# Fitting a minibinder to ribosomal protein uS5

An isoleucine juts from a strand of the small ribosomal subunit protein uS5 of Picosynechococcus sp. Our starting design, a 66-residue minibinder, meets it with two helices and the segment that joins them.

Target sequence: MAKRRKSSKNKEKETNWQERVIQIRRVSKVVKGGKKLSFRAIVVIGNETGKVGVGVGKAGDVIGAVRKGVSDAKKHVVDVPLTKTNTITHRINGVAGGAKVMMRPAAPGTGVIAGGAVRTVLELAGVKNILAKQLGSSSPLNNARATVDALGNLRSFSSVAQERGVSIERIYA

Starting binder: ETAASVLRAMKRLLEEEMARQEEESGVGPDEDSDDAAEPAVLAEFNRLLKRLLRREREEAAEALHQ

All structures and changes in binding here are computed, and none has been checked by experiment.

That isoleucine is target Ile24, and beside it a target helix presents Val62, Ile63 and Val66. Every substitution is in the binder, and each mutant is compared with its parent, the best design so far.

## The helices and the target strand

Problem: Binder Leu42, in the second helix, rests against target Ile22 and Ile24. Does p.Leu42Arg strengthen the predicted hold?

Solution: No, predicted binding gets weaker. The mutant has no reliable modelled pose, but a charged side chain probably suits these two isoleucines poorly.

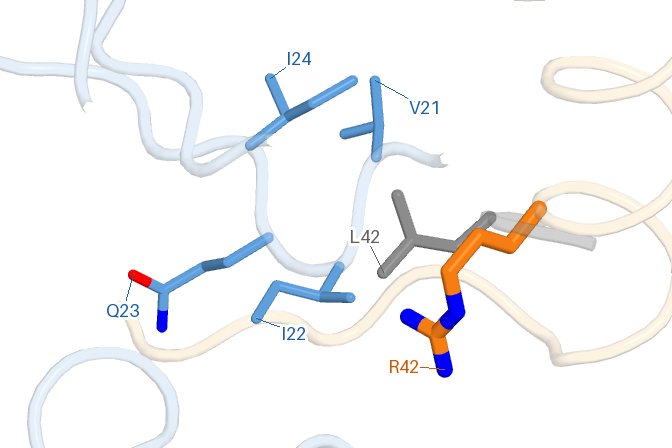
p.Leu42Arg, with the old side chain gray, the new one orange, and target Val21 through Ile24 blue. Here and below, any dashes link polar atoms that lie close in one sampled model; some don't hold up in repeat predictions, and the text doesn't count them.

Problem: Binder Arg57, in the second helix, has no lasting target contact. If we swap in p.Arg57Lys, does the binder hold on any differently?

Solution: Not really; the prediction is about the same. Lysine keeps the charge and likewise finds no steady partner.

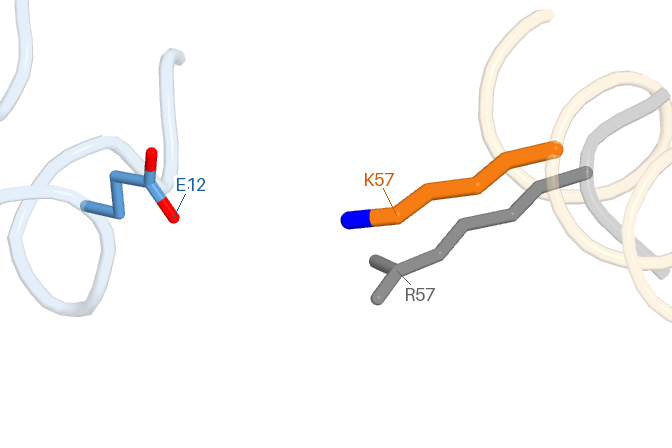
p.Arg57Lys, shown with target Glu12.

Problem: Binder Glu22, in the first helix, forms a salt bridge with target Arg26. Tag p.Glu22Trp as better, worse or tie.

Solution: A predicted tie. Tryptophan lies against the same arginine, perhaps making up for the lost charge pair.

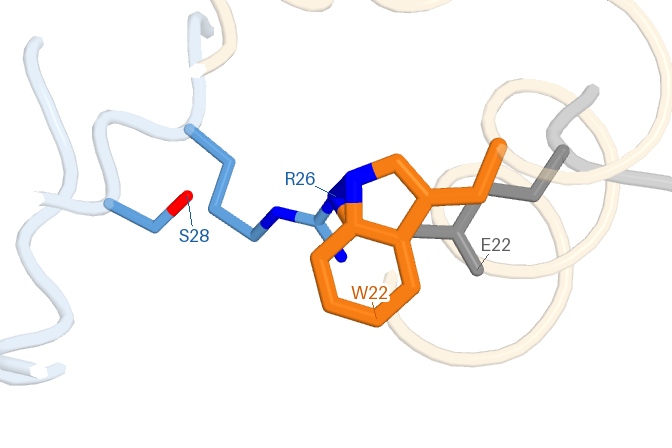
p.Glu22Trp, with target Arg26 and Ser28.

Problem: Back at binder Leu42, against target Ile22 and Ile24, does p.Leu42Ser tighten the modelled grip?

Solution: No, binding is predicted to weaken. No dependable pose emerges, though serine is plausibly too small and polar to cover these residues.

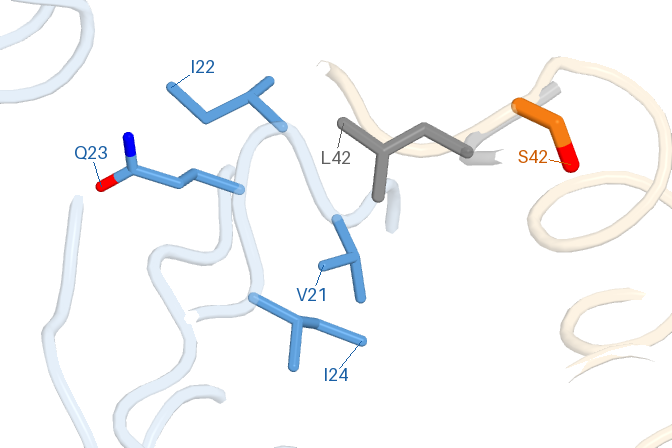
p.Leu42Ser, beside target Val21 through Ile24.

Problem: Binder Glu56, in the second helix, makes a salt bridge to target Arg67. Does swapping in p.Glu56Ala change the hold?

Solution: Yes, the binder is expected to lose grip. Alanine cannot pair with arginine, a likely cause, although the mutant's pose is uncertain.

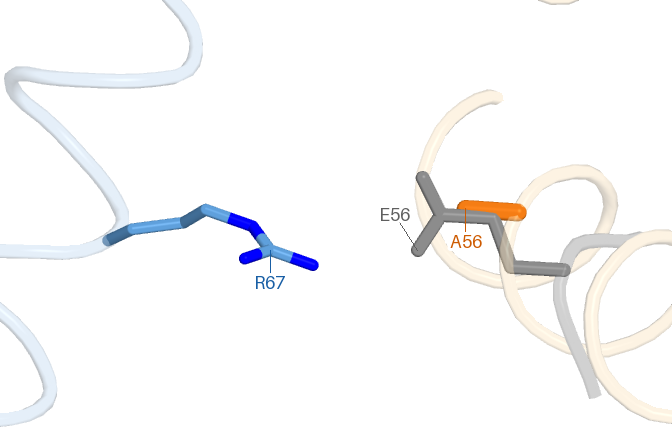
p.Glu56Ala, with target Arg67.

Problem: Binder Ala36, on the short connecting strand, touches target Gln23. Is p.Ala36Ser better, worse or a tie?

Solution: A tie, as computed. Serine hydrogen-bonds to that glutamine, which may only repay the bonds both give up with water.

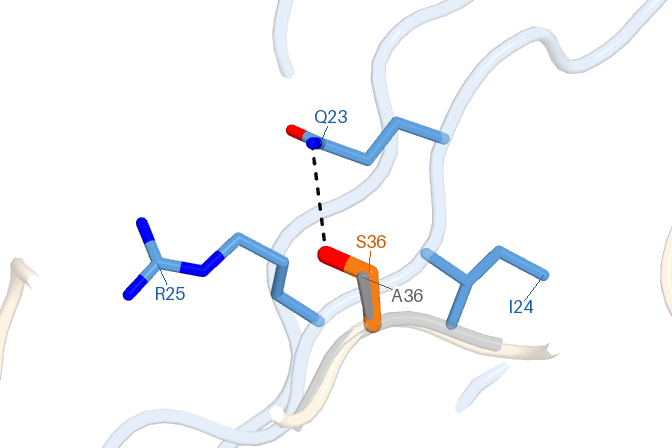
p.Ala36Ser, with target Gln23, Ile24 and Arg25.

Problem: Binder Asn46, in the second helix, sits against target Arg20 and Val21 and hydrogen-bonds to the valine's backbone. Does p.Asn46Phe strengthen predicted binding?

Solution: No, predicted binding gets far weaker. There is no trustworthy pose to inspect, but the ring cannot make that hydrogen bond and may crowd the site.

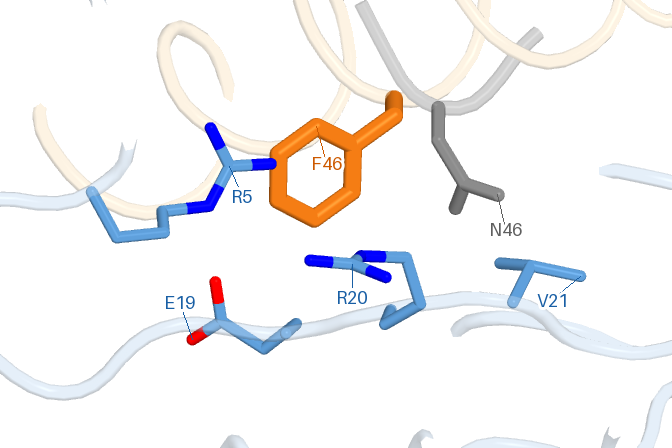
p.Asn46Phe, near target Glu19, Arg20 and Val21.

Problem: Binder Leu64, near the end of the second helix, lacks a steady target partner. Does the hold differ with p.Leu64Gln?

Solution: Not really, by prediction. Glutamine also stays unengaged, as befits a position outside the interface.

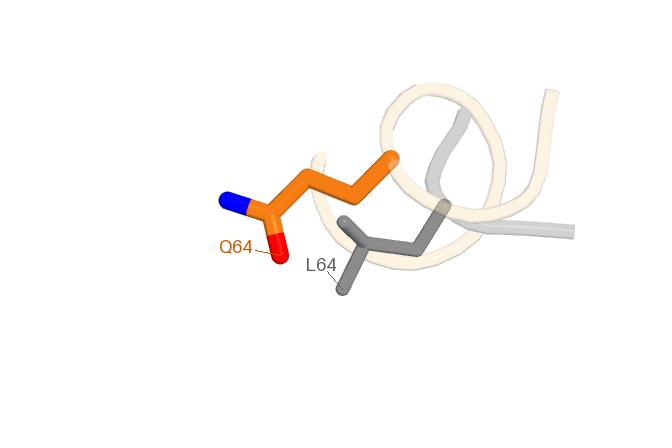
p.Leu64Gln, with the old binder laid onto the new pose and no target residue close enough to draw.

## Around the centre of the interface

Problem: Binder Ala36 touches target Gln23, while binder Ala61, in the second helix, makes no stable contact. Tag p.Ala36Val plus p.Ala61Tyr as better, worse or tie.

Solution: Better in the prediction, and this mutant becomes the parent. Valine reaches target Arg25 as well as Gln23, whereas tyrosine finds no steady partner. The added packing is a plausible cause, but neither substitution is tested alone.

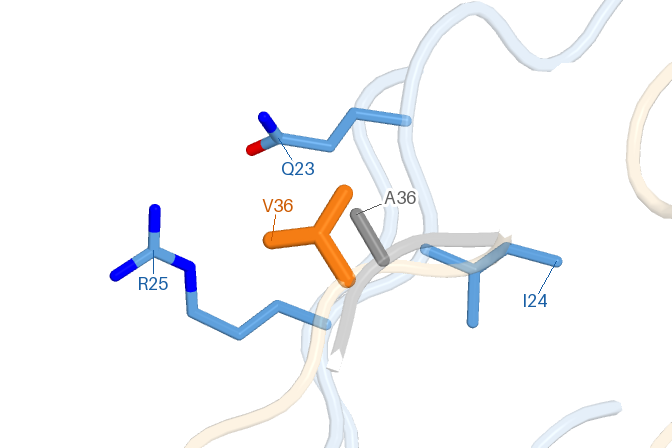
p.Ala36Val, with target Gln23, Ile24 and Arg25.

Problem: Binder Glu31, in the loop, hydrogen-bonds through its backbone to target Lys35. Binder Phe45, in the second helix, spans target Val21, Ile24, Val62, Ile63 and Val66. Does p.Glu31Trp with p.Phe45Met strengthen the modelled hold?

Solution: No, computed binding gets much weaker. Tryptophan and binder Val36 now touch target Arg26, and the loop's bond from position 31 is gone. Methionine keeps target Val21 and Ile24 but misses the target helix. Losing a ring that bridges strand and helix looks costly, though either substitution could contribute.

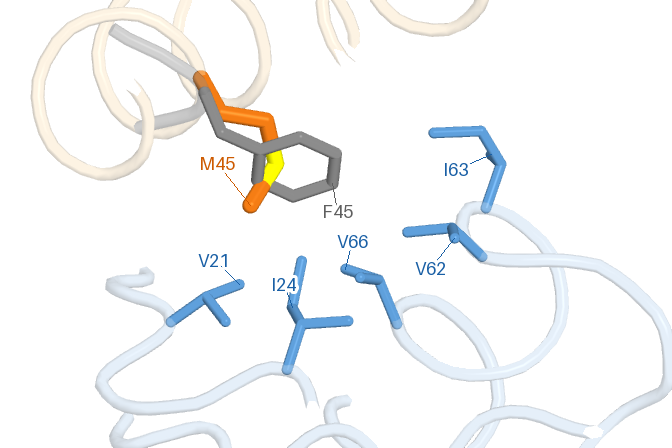
p.Phe45Met, among target Val21, Ile24, Val62, Ile63 and Val66.

Problem: Binder Met18, in the first helix, leans on target Arg26. If we swap in p.Met18Phe, does the binder hold on differently?

Solution: Yes, it is predicted to hold far better, and it becomes the parent. Phenylalanine keeps target Arg26 and adds target Ile24 and Phe39. The broad, rigid ring probably fills this patch more fully, outweighing the contacts lost between binder Phe45 and target Val62, and binder Leu49 and target Val66.

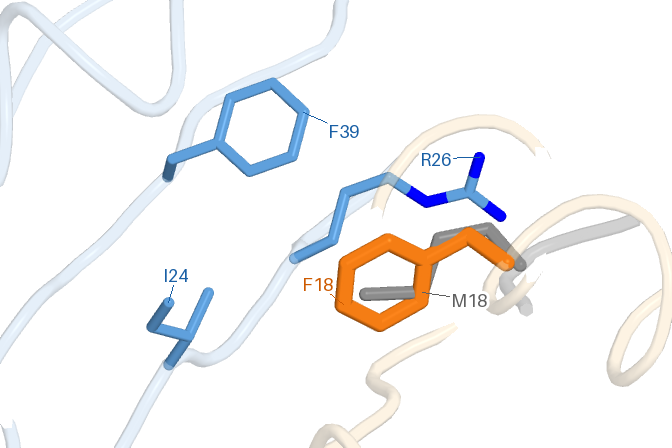
p.Met18Phe, with target Ile24, Arg26 and Phe39.

## The binder's loop and strand

Problem: The backbone of binder Glu31 bonds to target Lys35. Is p.Glu31Asp better, worse or a tie?

Solution: A modelled tie. Aspartate keeps the bond, which presumably depends little on side-chain length.

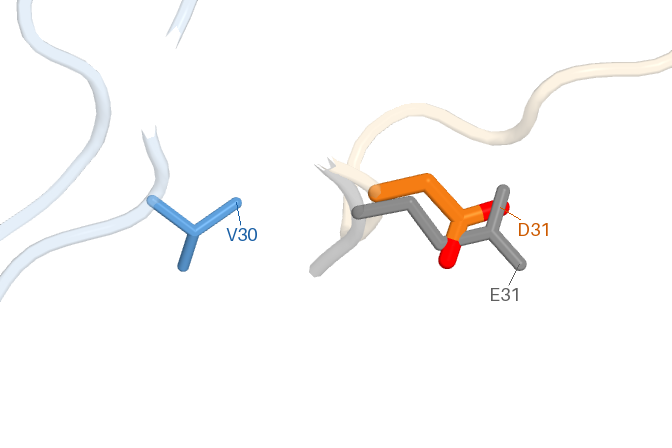
p.Glu31Asp, near target Val30.

Problem: Binder Asp34, on the strand, lies against target Arg25 and forms a salt bridge with it. Does p.Asp34Glu improve the predicted grip?

Solution: No, expected binding stays roughly where it was. Glutamate retains the bridge and packs against target Val27 instead, so either acid seems to serve.

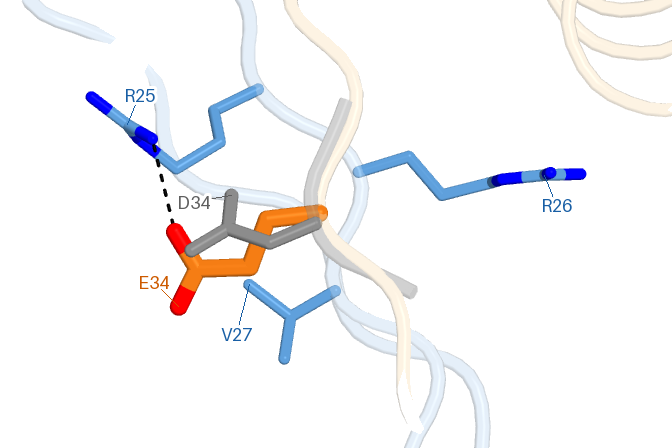
p.Asp34Glu, with target Arg25, Arg26 and Val27.

Problem: Binder Asp35 pairs backbone to backbone with target Arg26 and also makes a salt bridge to it. Does swapping in p.Asp35Phe alter the hold?

Solution: Yes, it holds on better in the prediction, and this mutant is now the parent. The backbone bond stays, the salt bridge goes, and nothing new appears, so the contacts do not explain the gain.

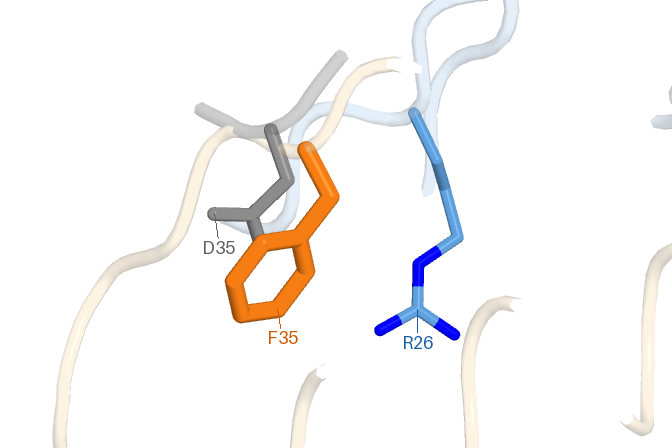
p.Asp35Phe, beside target Arg26.

Problem: Binder Asp30, in the loop, only grazes target Val30 and Lys35, while binder Val36 contacts target Gln23 and Arg25. Tag p.Asp30Glu plus p.Val36Trp as better, worse or tie.

Solution: Far worse, as modelled, and the binder shifts position. Glutamate gains a salt bridge to target Lys35 and a backbone bond to target Ser28. Tryptophan moves onto target Ile24, which binder Leu14 and Phe18 let go. Its bulk may displace the first helix, but the two substitutions cannot be separated.

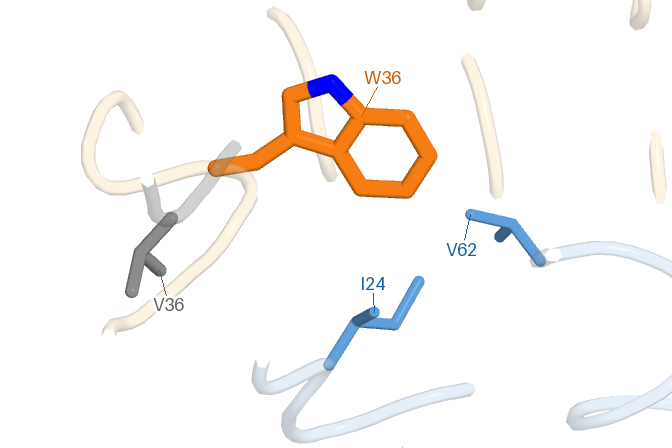
p.Val36Trp near target Ile24 and Val62, with the old binder laid onto the new pose.

## Along the second helix

Problem: Binder His65 just brushes target Lys3. Does p.His65Met strengthen the computed hold?

Solution: No, predicted binding hardly moves. Methionine makes no lasting contact, and there was probably little to lose.

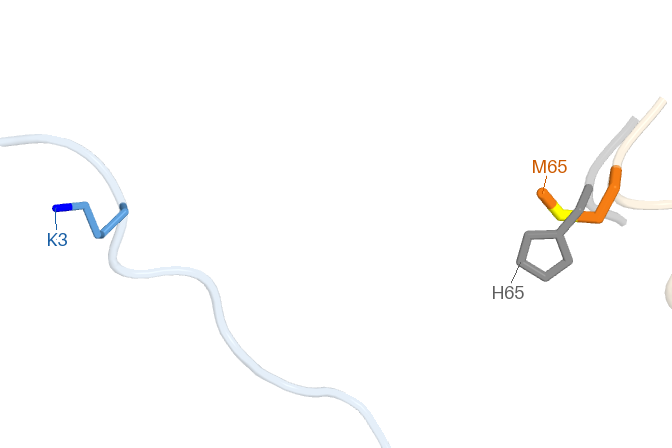
p.His65Met, with target Lys3.

Problem: Binder Asn46 still contacts target Arg20 and Val21, bonding to the latter's backbone. If we swap in p.Asn46Met, is the hold any different?

Solution: Yes, the predicted hold loosens. Methionine touches both residues but lacks the hydrogen bond, the likely cause. Binder Phe45 also loses target Val21, and binder Leu49 and Leu53 lose target Glu19.

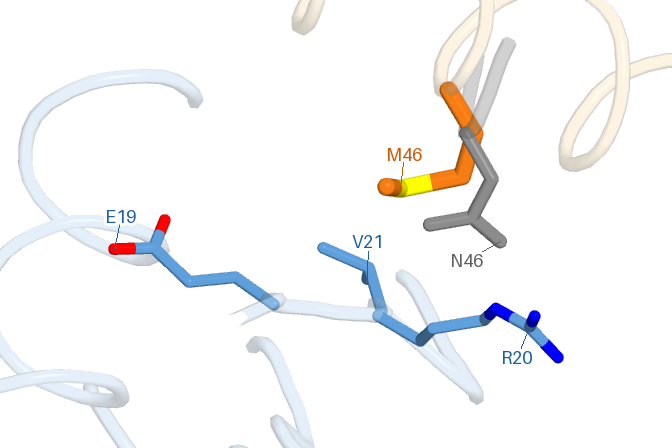
p.Asn46Met, with target Glu19, Arg20 and Val21.

Problem: Binder Ala37, just past the strand, pairs backbones with target Ile24, and binder Leu42 covers target Val21, Ile22 and Ile24. Is p.Ala37Tyr with p.Leu42Gln better, worse or a tie?

Solution: Far worse, by prediction. Tyrosine touches target Ile24 without the backbone bond, and binder Phe18 loses that isoleucine. Glutamine trades nonpolar packing for hydrogen bonds to the backbone of target Val21 and Ile22. This fits the earlier polar replacements of the leucine, although tyrosine may share the blame.

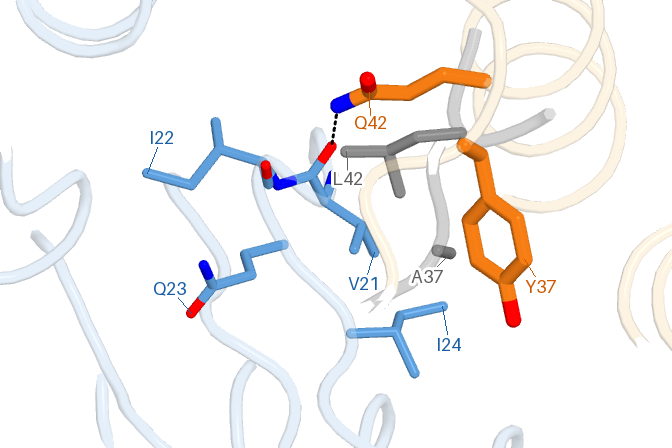
p.Leu42Gln and p.Ala37Tyr, along target Val21 through Ile24.

Problem: Binder Asn46 again starts against target Arg20 and Val21, with its bond to the target backbone. Does p.Asn46Ser strengthen predicted binding?

Solution: No, computed binding stays about level, and the parent is kept. Serine touches target Arg20 and preserves the bond to target Val21. Other contacts reshuffle, with binder Leu49 regaining target Val66 and binder Phe18 losing target Phe39, among others. Set beside phenylalanine and methionine, serine suggests that the hydrogen bond matters more here than bulk.

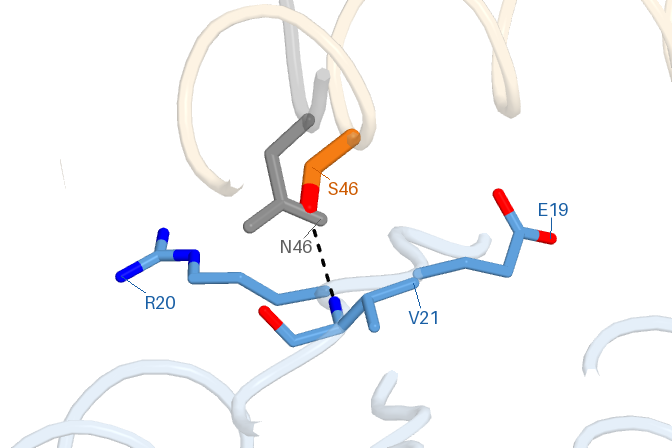
p.Asn46Ser, with target Glu19, Arg20 and Val21.

## The whole interface

The best design carries p.Met18Phe, p.Asp35Phe, p.Ala36Val and p.Ala61Tyr, and is predicted to bind far better than the start.

Final binder: ETAASVLRAMKRLLEEEFARQEEESGVGPDEDSDFVAEPAVLAEFNRLLKRLLRREREEAYEALHQ

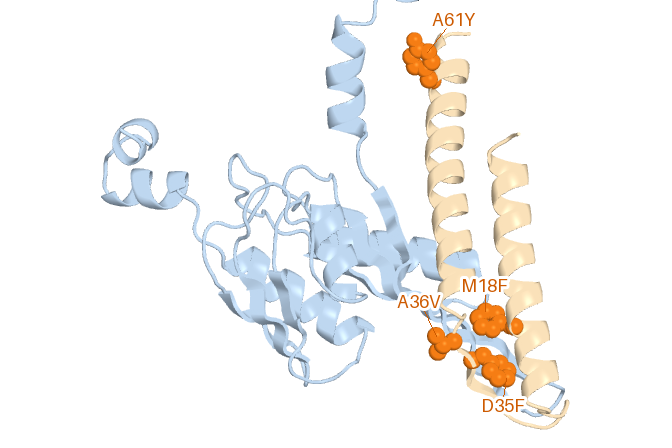
The final complex, with the target pale blue, the binder pale orange, and side chains that differ from the start as orange spheres.

The predictions favor nonpolar side chains around target Ile24: phenylalanine at binder position 18, leucine at 42 and probably phenylalanine at 45, reaching across to the target helix. Binder position 46 does best with a small polar side chain that bonds to the backbone of target Val21. Glutamate is preferred over alanine at binder position 56 in the starting design, although its salt bridge is not among the final contacts.

Along the binder's strand, the favored design pairs backbones with target Ile24, Arg26 and Ser28. It places an acid at binder position 34, phenylalanine at 35 and valine at 36, the last supported only alongside p.Ala61Tyr.

The predictions argue against polar or charged residues at binder position 42, large nonpolar ones at 46 and, less certainly, bulky rings at 36 or 37. Single substitutions at binder positions 57, 64 and 65 make little computed difference.